A histidine lies at the heart of one surface of enoyl-CoA hydratase from Corynebacterium, flanked by aspartates and close to a patch of leucine and tryptophan side chains. A 75-residue minibinder is modelled against this surface.

Target sequence: MGVDVFREGSVGVVVLNHPEKRNAIRAEVATAVTRGIHSLLDQQVRAILIRGEGPAFCAGADLSGAVYGDDFWPAMRDMLHAILDAPVPVIADVQGPAVGAGCQILLACDLRVFGPDALVWVPLAQHGFALDFWTHERARELMGGAMARNVFLAGAKVDAQQAAAIGFATLIGDATTALDFATTVAAQAPLSMEHSKRVFNSPDLSQQPELEAQIPGIWASEDAAEARRARSEKRAPQFHGR

Starting binder: SLKEAADLFVKAMTELDKRVQAKLIKKGIEKFKKLGGNKDTVEELIKLIKKEMKKYPALKYRTKRLVRYLRFVFK

Modelled complex:
Amino acid sequence: MGVDVFREGSVGVVVLNHPEKRNAIRAEVATAVTRGIHSLLDQQVRAILIRGEGPAFCAGADLSGAVYGDDFWPAMRDMLHAILDAPVPVIADVQGPAVGAGCQILLACDLRVFGPDALVWVPLAQHGFALDFWTHERARELMGGAMARNVFLAGAKVDAQQAAAIGFATLIGDATTALDFATTVAAQAPLSMEHSKRVFNSPDLSQQPELEAQIPGIWASEDAAEARRARSEKRAPQFHGR
Amino acid sequence: SLKEAADLFVKAMTELDKRVQAKLIKKGIEKFKKLGGNKDTVEELIKLIKKEMKKYPALKYRTKRLVRYLRFVFK
Repeated sequence: MGVDVFREGSVGVVVLNHPEKRNAIRAEVATAVTRGIHSLLDQQVRAILIRGEGPAFCAGADLSGAVYGDDFWPAMRDMLHAILDAPVPVIADVQGPAVGAGCQILLACDLRVFGPDALVWVPLAQHGFALDFWTHERARELMGGAMARNVFLAGAKVDAQQAAAIGFATLIGDATTALDFATTVAAQAPLSMEHSKRVFNSPDLSQQPELEAQIPGIWASEDAAEARRARSEKRAPQFHGR
Repeated sequence: SLKEAADLFVKAMTELDKRVQAKLIKKGIEKFKKLGGNKDTVEELIKLIKKEMKKYPALKYRTKRLVRYLRFVFK
């Protein structure tokens, strides 16, 4: 079950590598992505890029046979948690279609680069299927309520231009552009990136006072001082997460 | 009991819906406070949570964040 995991400098790369099945997700694939993310984080990568091999990013859940069963949704949920919980930005390199479960991966990611042929599609009503509350709420957050309804109720397909226009795609570009973007993100201050991601992904106000209390320490960090020095010296900063 | 408070936090950590998660965290904090929970005993609660969360290795980073939050609330 093809999931490849490697580094490109400070960027961890996770590749869905089952192109003959258009990178359809089974429980073991979702588990492999989770383990890959954790392995990359243990190696102290500064950003993670998720991409698919071949003409599709991910064509959805693998519904073949009886294997679509008890362990799929727990493994899928664990993968989505791993993406949401990662203390670094997770970026989707969306080349070609991202359908159903493929869309859920995009929704869990912090940022998305869409290839010119990228397409998001969630044909729930066409198949008589349903998805969970989190998926609908996250889609509302990231696409806006009108586009989320177009996708989930009407089966609308969102292409690269539409995704960019609504801010769902950060930019449009090929696989090289996506890696370059991830590399640029990875060069930023880790404390700042982690804090912002935690603020966006935190449950309600009960955790915000702790996140607010971190702000003075981040302003006083060695990285903040390095950023000021590097700017004064007209050089790139070197951040160490402290 | 302290176990009941820990179980609320464990349930909260398995939840994707951040509103349900927040509600369970709030309940866990209220339960722990009713038991006389404070700076000195929060580490006992944390040990129980970590023990139960070993069943969910996929949630290790979420568990780390919860621990940081509990130490903040009861500092």

All structures here are computed, and so are the effects on binding judged from them; nothing is measured.

The histidine is target H81. The binder approaches it with L16, in the loop after its first helix, and with L59 and R62, around the start of its fourth. That fourth helix runs on past target D85 and R198 toward E210, while the second helix lies beside target P203. Each variant is made from the working design, the best so far, and compared with it.

## Variant 1: F72L

Binder F72, in the fourth helix, rests against target P209, E210 and A213. On the matter of F72L, predicted binding suffers.

The variant yields no reliable bound arrangement, so the leucine's contacts are unknown. A broad ring plausibly covers this patch better than a smaller, branched side chain. F72 stays.

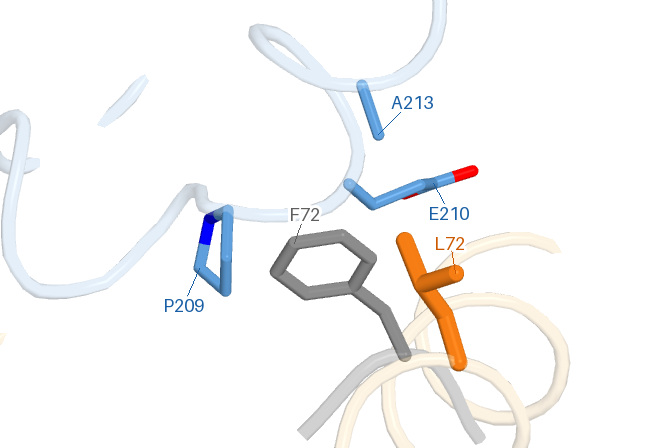
F72L beside target P209, E210 and A213, with the old side chain in gray, the new one in orange and target residues in blue. The close-ups each come from a single predicted structure, whose polar contacts are dashed; the discussion ignores those that don't recur across predictions.

## Variant 2: R65M

Binder R65, also in the fourth helix, forms a salt bridge with target D85 and a hydrogen bond to its backbone, and lies against the positively charged target R198. Adding R65M to the binder should make binding tighter.

Methionine gives up the bonds to D85 and simply leans on R198. Relief from charge repulsion probably outweighs the lost salt bridge, so it pays to look at all the neighbors of a charged residue. R65M enters the working design.

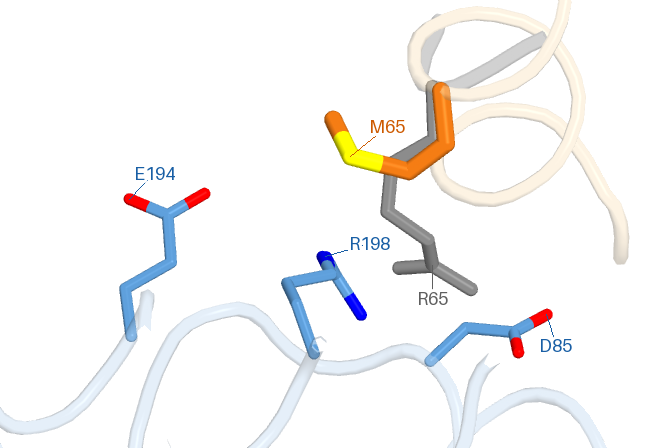
R65M with target D85, E194 and R198.

## Variant 3: K60N, M65A and Y69W

Binder K60 lies on target H38 and pairs with D42, M65 leans on target R198, and Y69 now only grazes target L205, P209 and E210. With K60N, M65A and Y69W together, predicted affinity falls far below that of the working design.

No dependable complex emerges. Losing a charge, shortening a side chain and enlarging a ring could each do harm, and the blame cannot be divided. None is kept.

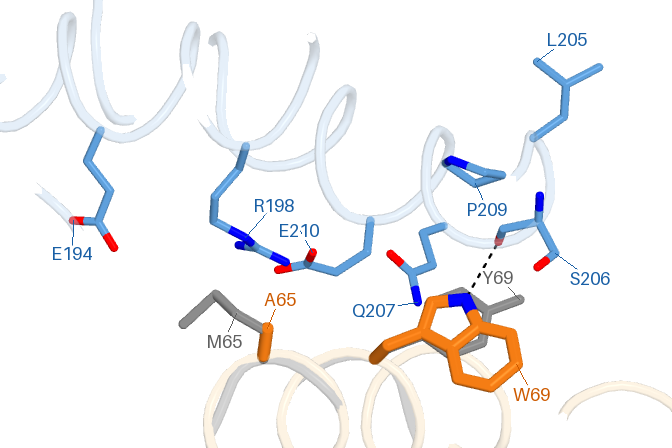
Y69W and M65A near target R198, L205, P209 and E210.

## Variant 4: E15P

Binder E15, in the loop just before L16, makes only glancing contact with target H81. As for E15P, predicted binding improves.

Proline touches H81 just as lightly, and farther off, binder R68 no longer sits close to the like charge of target R198. Direct contacts explain little here. Proline restricts the backbone and may hold the loop in a suitable shape. E15P is carried forward.

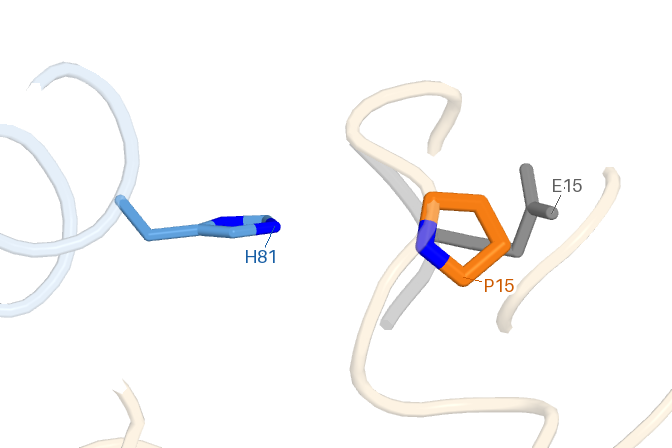
E15P next to target H81.

## Variant 5: P15G

The new binder P15 only brushes target H81. Adding P15G should make binding much weaker.

Glycine also brushes H81, but binder T14 loses its backbone hydrogen bond to that histidine and L16 loses target W73. Binder R68 shifts from target E210 toward E194 and R198, and M65 picks up D85. Glycine, the most flexible residue, probably loosens the loop that positions T14 and L16. P15 stays.

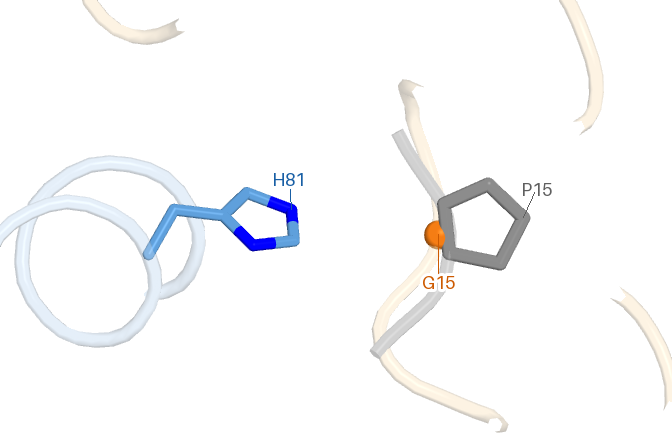
P15G next to target H81.

## Variant 6: K18V

Binder K18, at the start of the second helix, hydrogen-bonds to the backbone of target F200 and lies against P203. Predicted affinity with K18V shows a decline from the working design.

Valine keeps the P203 contact but cannot make the hydrogen bond, and it is probably too short to reach anything in its place. A new contact between binder M65 and target D85 does not make up the difference. K18 stays.

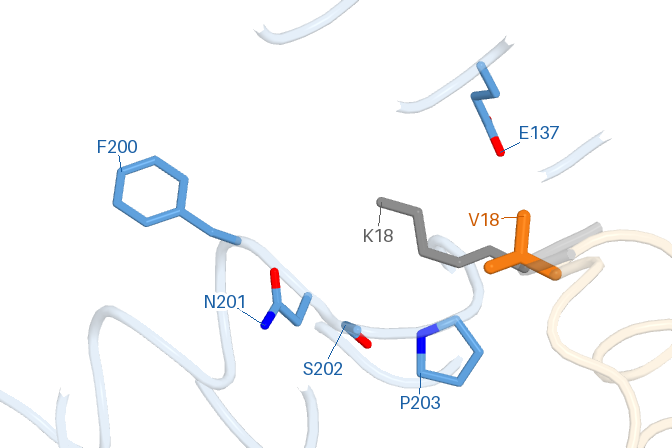
K18V with target F200, N201, S202 and P203.

## Variant 7: D17E, R19Y and A58S

Binder D17 and R19 both lie against target F133, while A58, in the loop before the fourth helix, touches target D78. When it comes to D17E, R19Y and A58S together, predicted binding suffers.

E17 and Y19 keep F133, and S58 hydrogen-bonds to D78. E17 also reaches target W134 but comes near the like charge of D132. Binder L16 loses W73, while M65 gains D85. Repulsion is one possible cause, though no mutation is tested alone. All three are dropped.

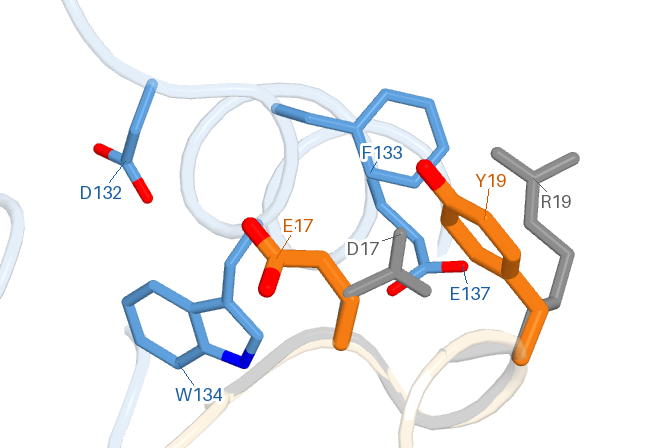
D17E and R19Y near target D132, F133, W134 and E137.

## Variant 8: Q21L

Binder Q21, in the second helix, rests on target P203. Introducing Q21L should make binding weaker.

Leucine touches both P203 and D204, and binder M65 gains D85, but L16 loses target W73 and K60 loses its packing on H38. These distant changes suggest that leucine's shape nudges the whole binder out of place. Q21 remains in the working design.

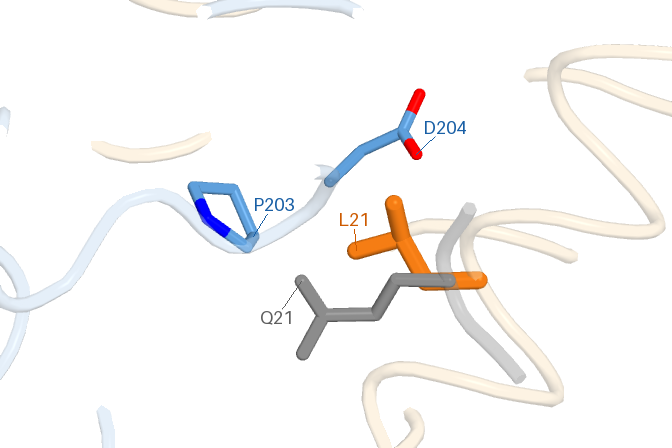
Q21L against target P203 and D204.

## Variant 9: A22Q

Binder A22, next along the helix, now has only faint contact with target P203. With A22Q, predicted affinity slips below that of the working design.

Glutamine reaches target D204 without forming a hydrogen bond, and binder R68 again approaches the like charge of R198. Burying a polar group without a partner may cost more than the contact returns. A22 stays.

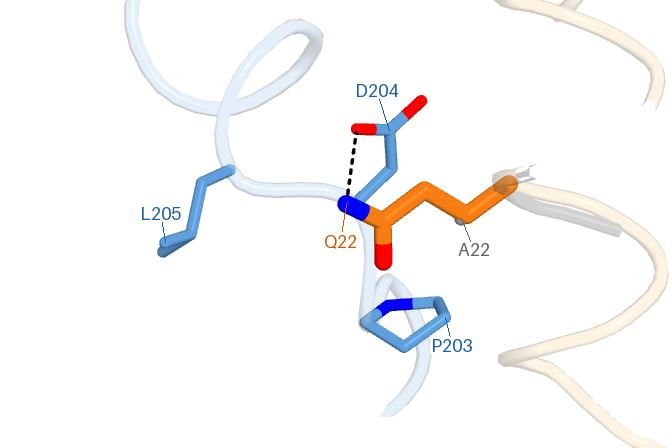
A22Q near target P203, D204 and L205.

## Variant 10: A58Q

Binder A58 sets its methyl group against target D78. On the matter of A58Q, predicted binding suffers badly.

Glutamine adds a hydrogen bond to D78, and binder M65 gains D85, yet Q21 loses target P203 and Y61 loses D85. There may be little room here for anything larger than alanine. Serine made a hydrogen bond to D78 too, in another variant that fared worse, so a new bond is no guarantee of progress. A58 stays.

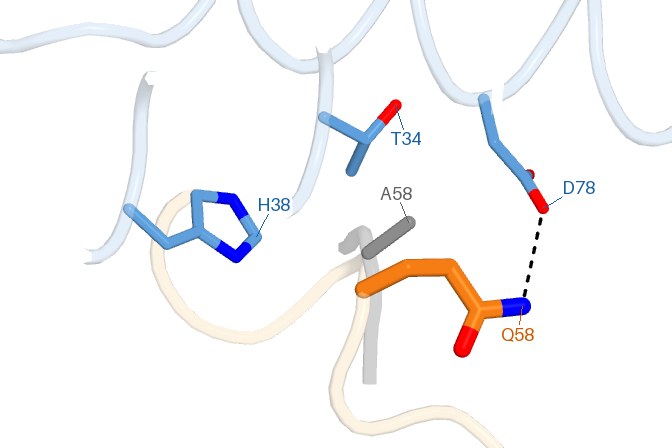
A58Q with target T34, H38 and D78.

## Variant 11: M65Y

In the working design, binder M65 leans only on target R198. Adding M65Y should make binding tighter.

Tyrosine spans D85 and R198 and hydrogen-bonds to the D85 backbone, while binder R68 gains a salt bridge with target E194. A large, neutral ring can probably cover both charged residues without repelling either. M65Y joins the working design.

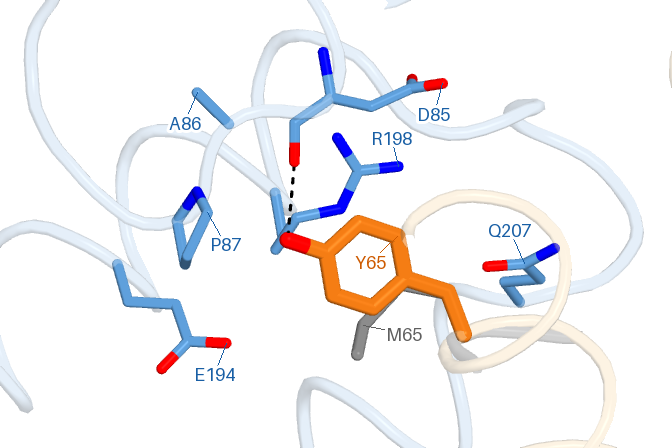
M65Y among target D85, P87, E194 and R198.

## Variant 12: Y65K

Binder Y65 lies across target D85 and R198 and bonds to the D85 backbone. With Y65K, predicted affinity shows a steep decline from the working design.

Lysine touches both residues and forms a salt bridge with D85, but the backbone bond goes, as does the packing of binder K60 on target H38. As with the original arginine, a positive charge beside R198 seems a poor bargain. Y65 stays.

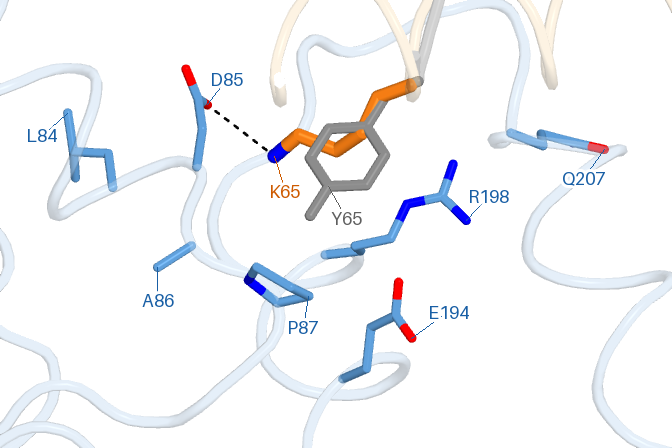
Y65K among target D85, P87, E194 and R198.

## Variant 13: T14K, P15M and K18Y

Binder T14 hydrogen-bonds through its backbone to target R77 and H81, and P15 brushes H81. Binder K18 bonds to the target F200 backbone and lies on S202 and P203. As for T14K, P15M and K18Y together, predicted binding is essentially unaffected.

K14 only grazes R77 and H81, and M15 grazes H81. Y18 gives up the F200 bond but spreads over target F133, E137 and P203. This broader packing, which valine lacked, may offset the lost bonds, though the effects cannot be separated. The working design is unchanged.

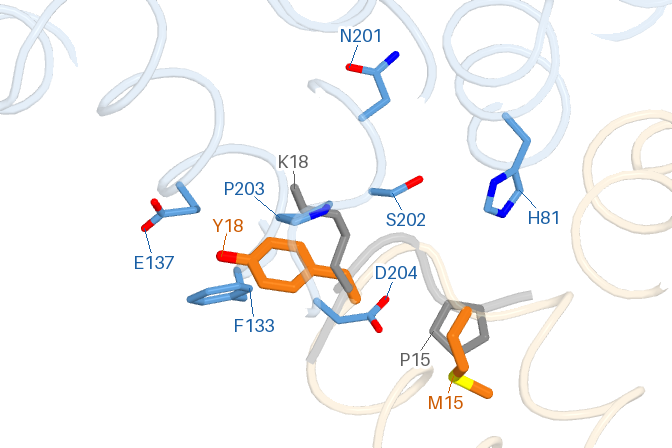
K18Y and P15M with target H81, F133, E137 and P203.

## Variant 14: Y65F

Y65F removes the hydroxyl from the binder ring that covers target D85 and R198 and bonds to the D85 backbone. Adding this mutation should leave binding about the same.

Phenylalanine keeps the packing without the hydrogen bond, while binder I25 gains target L205 and Y69 gains P209. The ring therefore appears to matter more than its hydroxyl. With nothing clearly gained, Y65 stays.

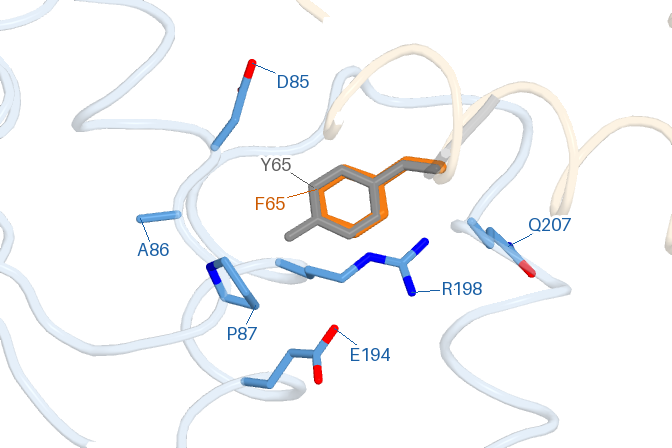
Y65F among target D85, P87, E194 and R198.

## Variant 15: M13Q, Q21V and G28A

Binder M13, in the first helix, grazes target H81; Q21 rests on target P203; and G28, in the second helix, has no lasting target contact. With M13Q, Q21V and G28A together, predicted affinity improves on the working design.

The contacts are much as before and do not explain the gain. Alanine may steady the helix better than glycine, or compact valine may fit P203 where leucine did not, but no single mutation can take the credit. All three are carried forward.

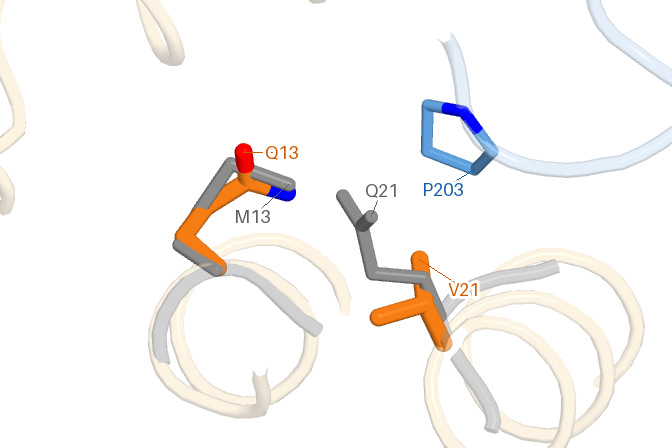
Q21V and M13Q, shown with target P203.

## Variant 16: A5V

Binder A5, in the first helix, makes no lasting contact with the target. On the matter of A5V, predicted binding is largely unaffected.

Valine stays clear of the target too, and a new contact between binder R62 and target P203 brings no evident benefit. This position probably lies too far from the interface to matter much. A5 stays.

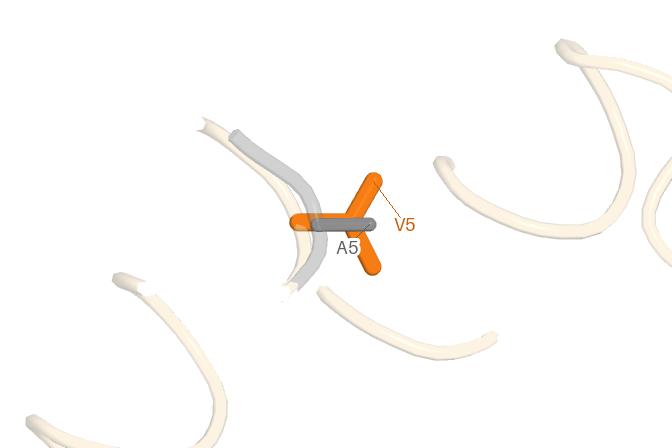
A5V, with no target residue close enough to be drawn.

## Variant 17: L16K

Binder L16 nestles among target W73, R77, L80, H81 and W134. Adding L16K should make binding much weaker.

Lysine forms a salt bridge with target D132 and keeps L80, H81 and W134, but loses W73 and R77, although binder T14 now packs on R77. The salt bridge probably cannot repay the cost of putting a charge in a largely nonpolar pocket. L16 stays.

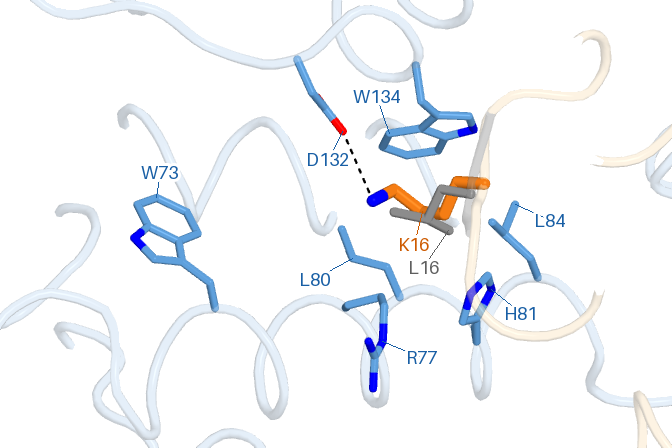
L16K among target W73, R77, L80, H81, D132 and W134.

## Variant 18: L16R

L16R replaces the same binder leucine, with its contacts to target W73, R77, L80, H81 and W134. Predicted affinity drops far below that of the working design.

Arginine also pairs with D132, but retains only H81 and W134 of the original contacts. Binder Y65 loses its packing on target D85, while V21 gains D204. Both positive residues seem to trade a snug nonpolar fit for a less valuable charge pair. L16 stays.

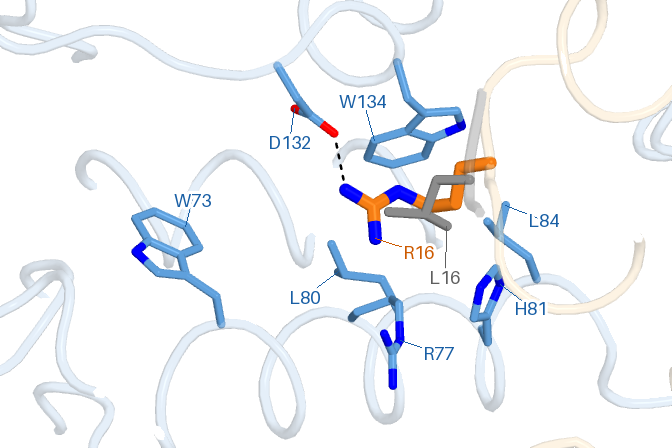
L16R among target W73, R77, L80, H81, D132 and W134.

## What the predictions favor

The best design is that of variant 15, which differs from the start by M13Q, E15P, Q21V, G28A and R65Y. Its interface is modelled with confidence, and it is predicted to bind far better than the starting binder.

Final binder: SLKEAADLFVKAQTPLDKRVVAKLIKKAIEKFKKLGGNKDTVEELIKLIKKEMKKYPALKYRTKYLVRYLRFVFK

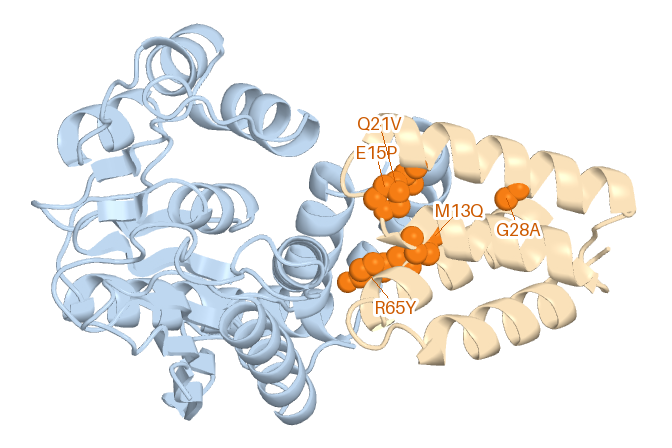
The whole final complex, with the target in pale blue, the binder in pale orange and the side chains that differ from the start as orange spheres.

The predictions favor a nonpolar side chain at binder position 16, where leucine fills the pocket around target W73, L80, H81 and W134, and a loop with proline rather than glycine at 15. They favor a large, neutral ring at 65, tyrosine or phenylalanine, across target D85 and R198, and phenylalanine over leucine at 72, against target P209, E210 and A213. Position 18 seems to need reach, as with lysine bonding to the target F200 backbone. Alanine is preferred at 22 and 58, and valine at 21 is compatible with target P203.

Binder K60, Y61, R62 and R68 complete the fourth helix's hold, through target H38, D42, H81, D85 and E194, although none was mutated alone. The things to avoid are positive charges at 16 and 65, a floppy loop before L16, and longer side chains at 22 and 58. On this surface, a new salt bridge or hydrogen bond is not predicted to help if it disturbs the packing or brings like charges together.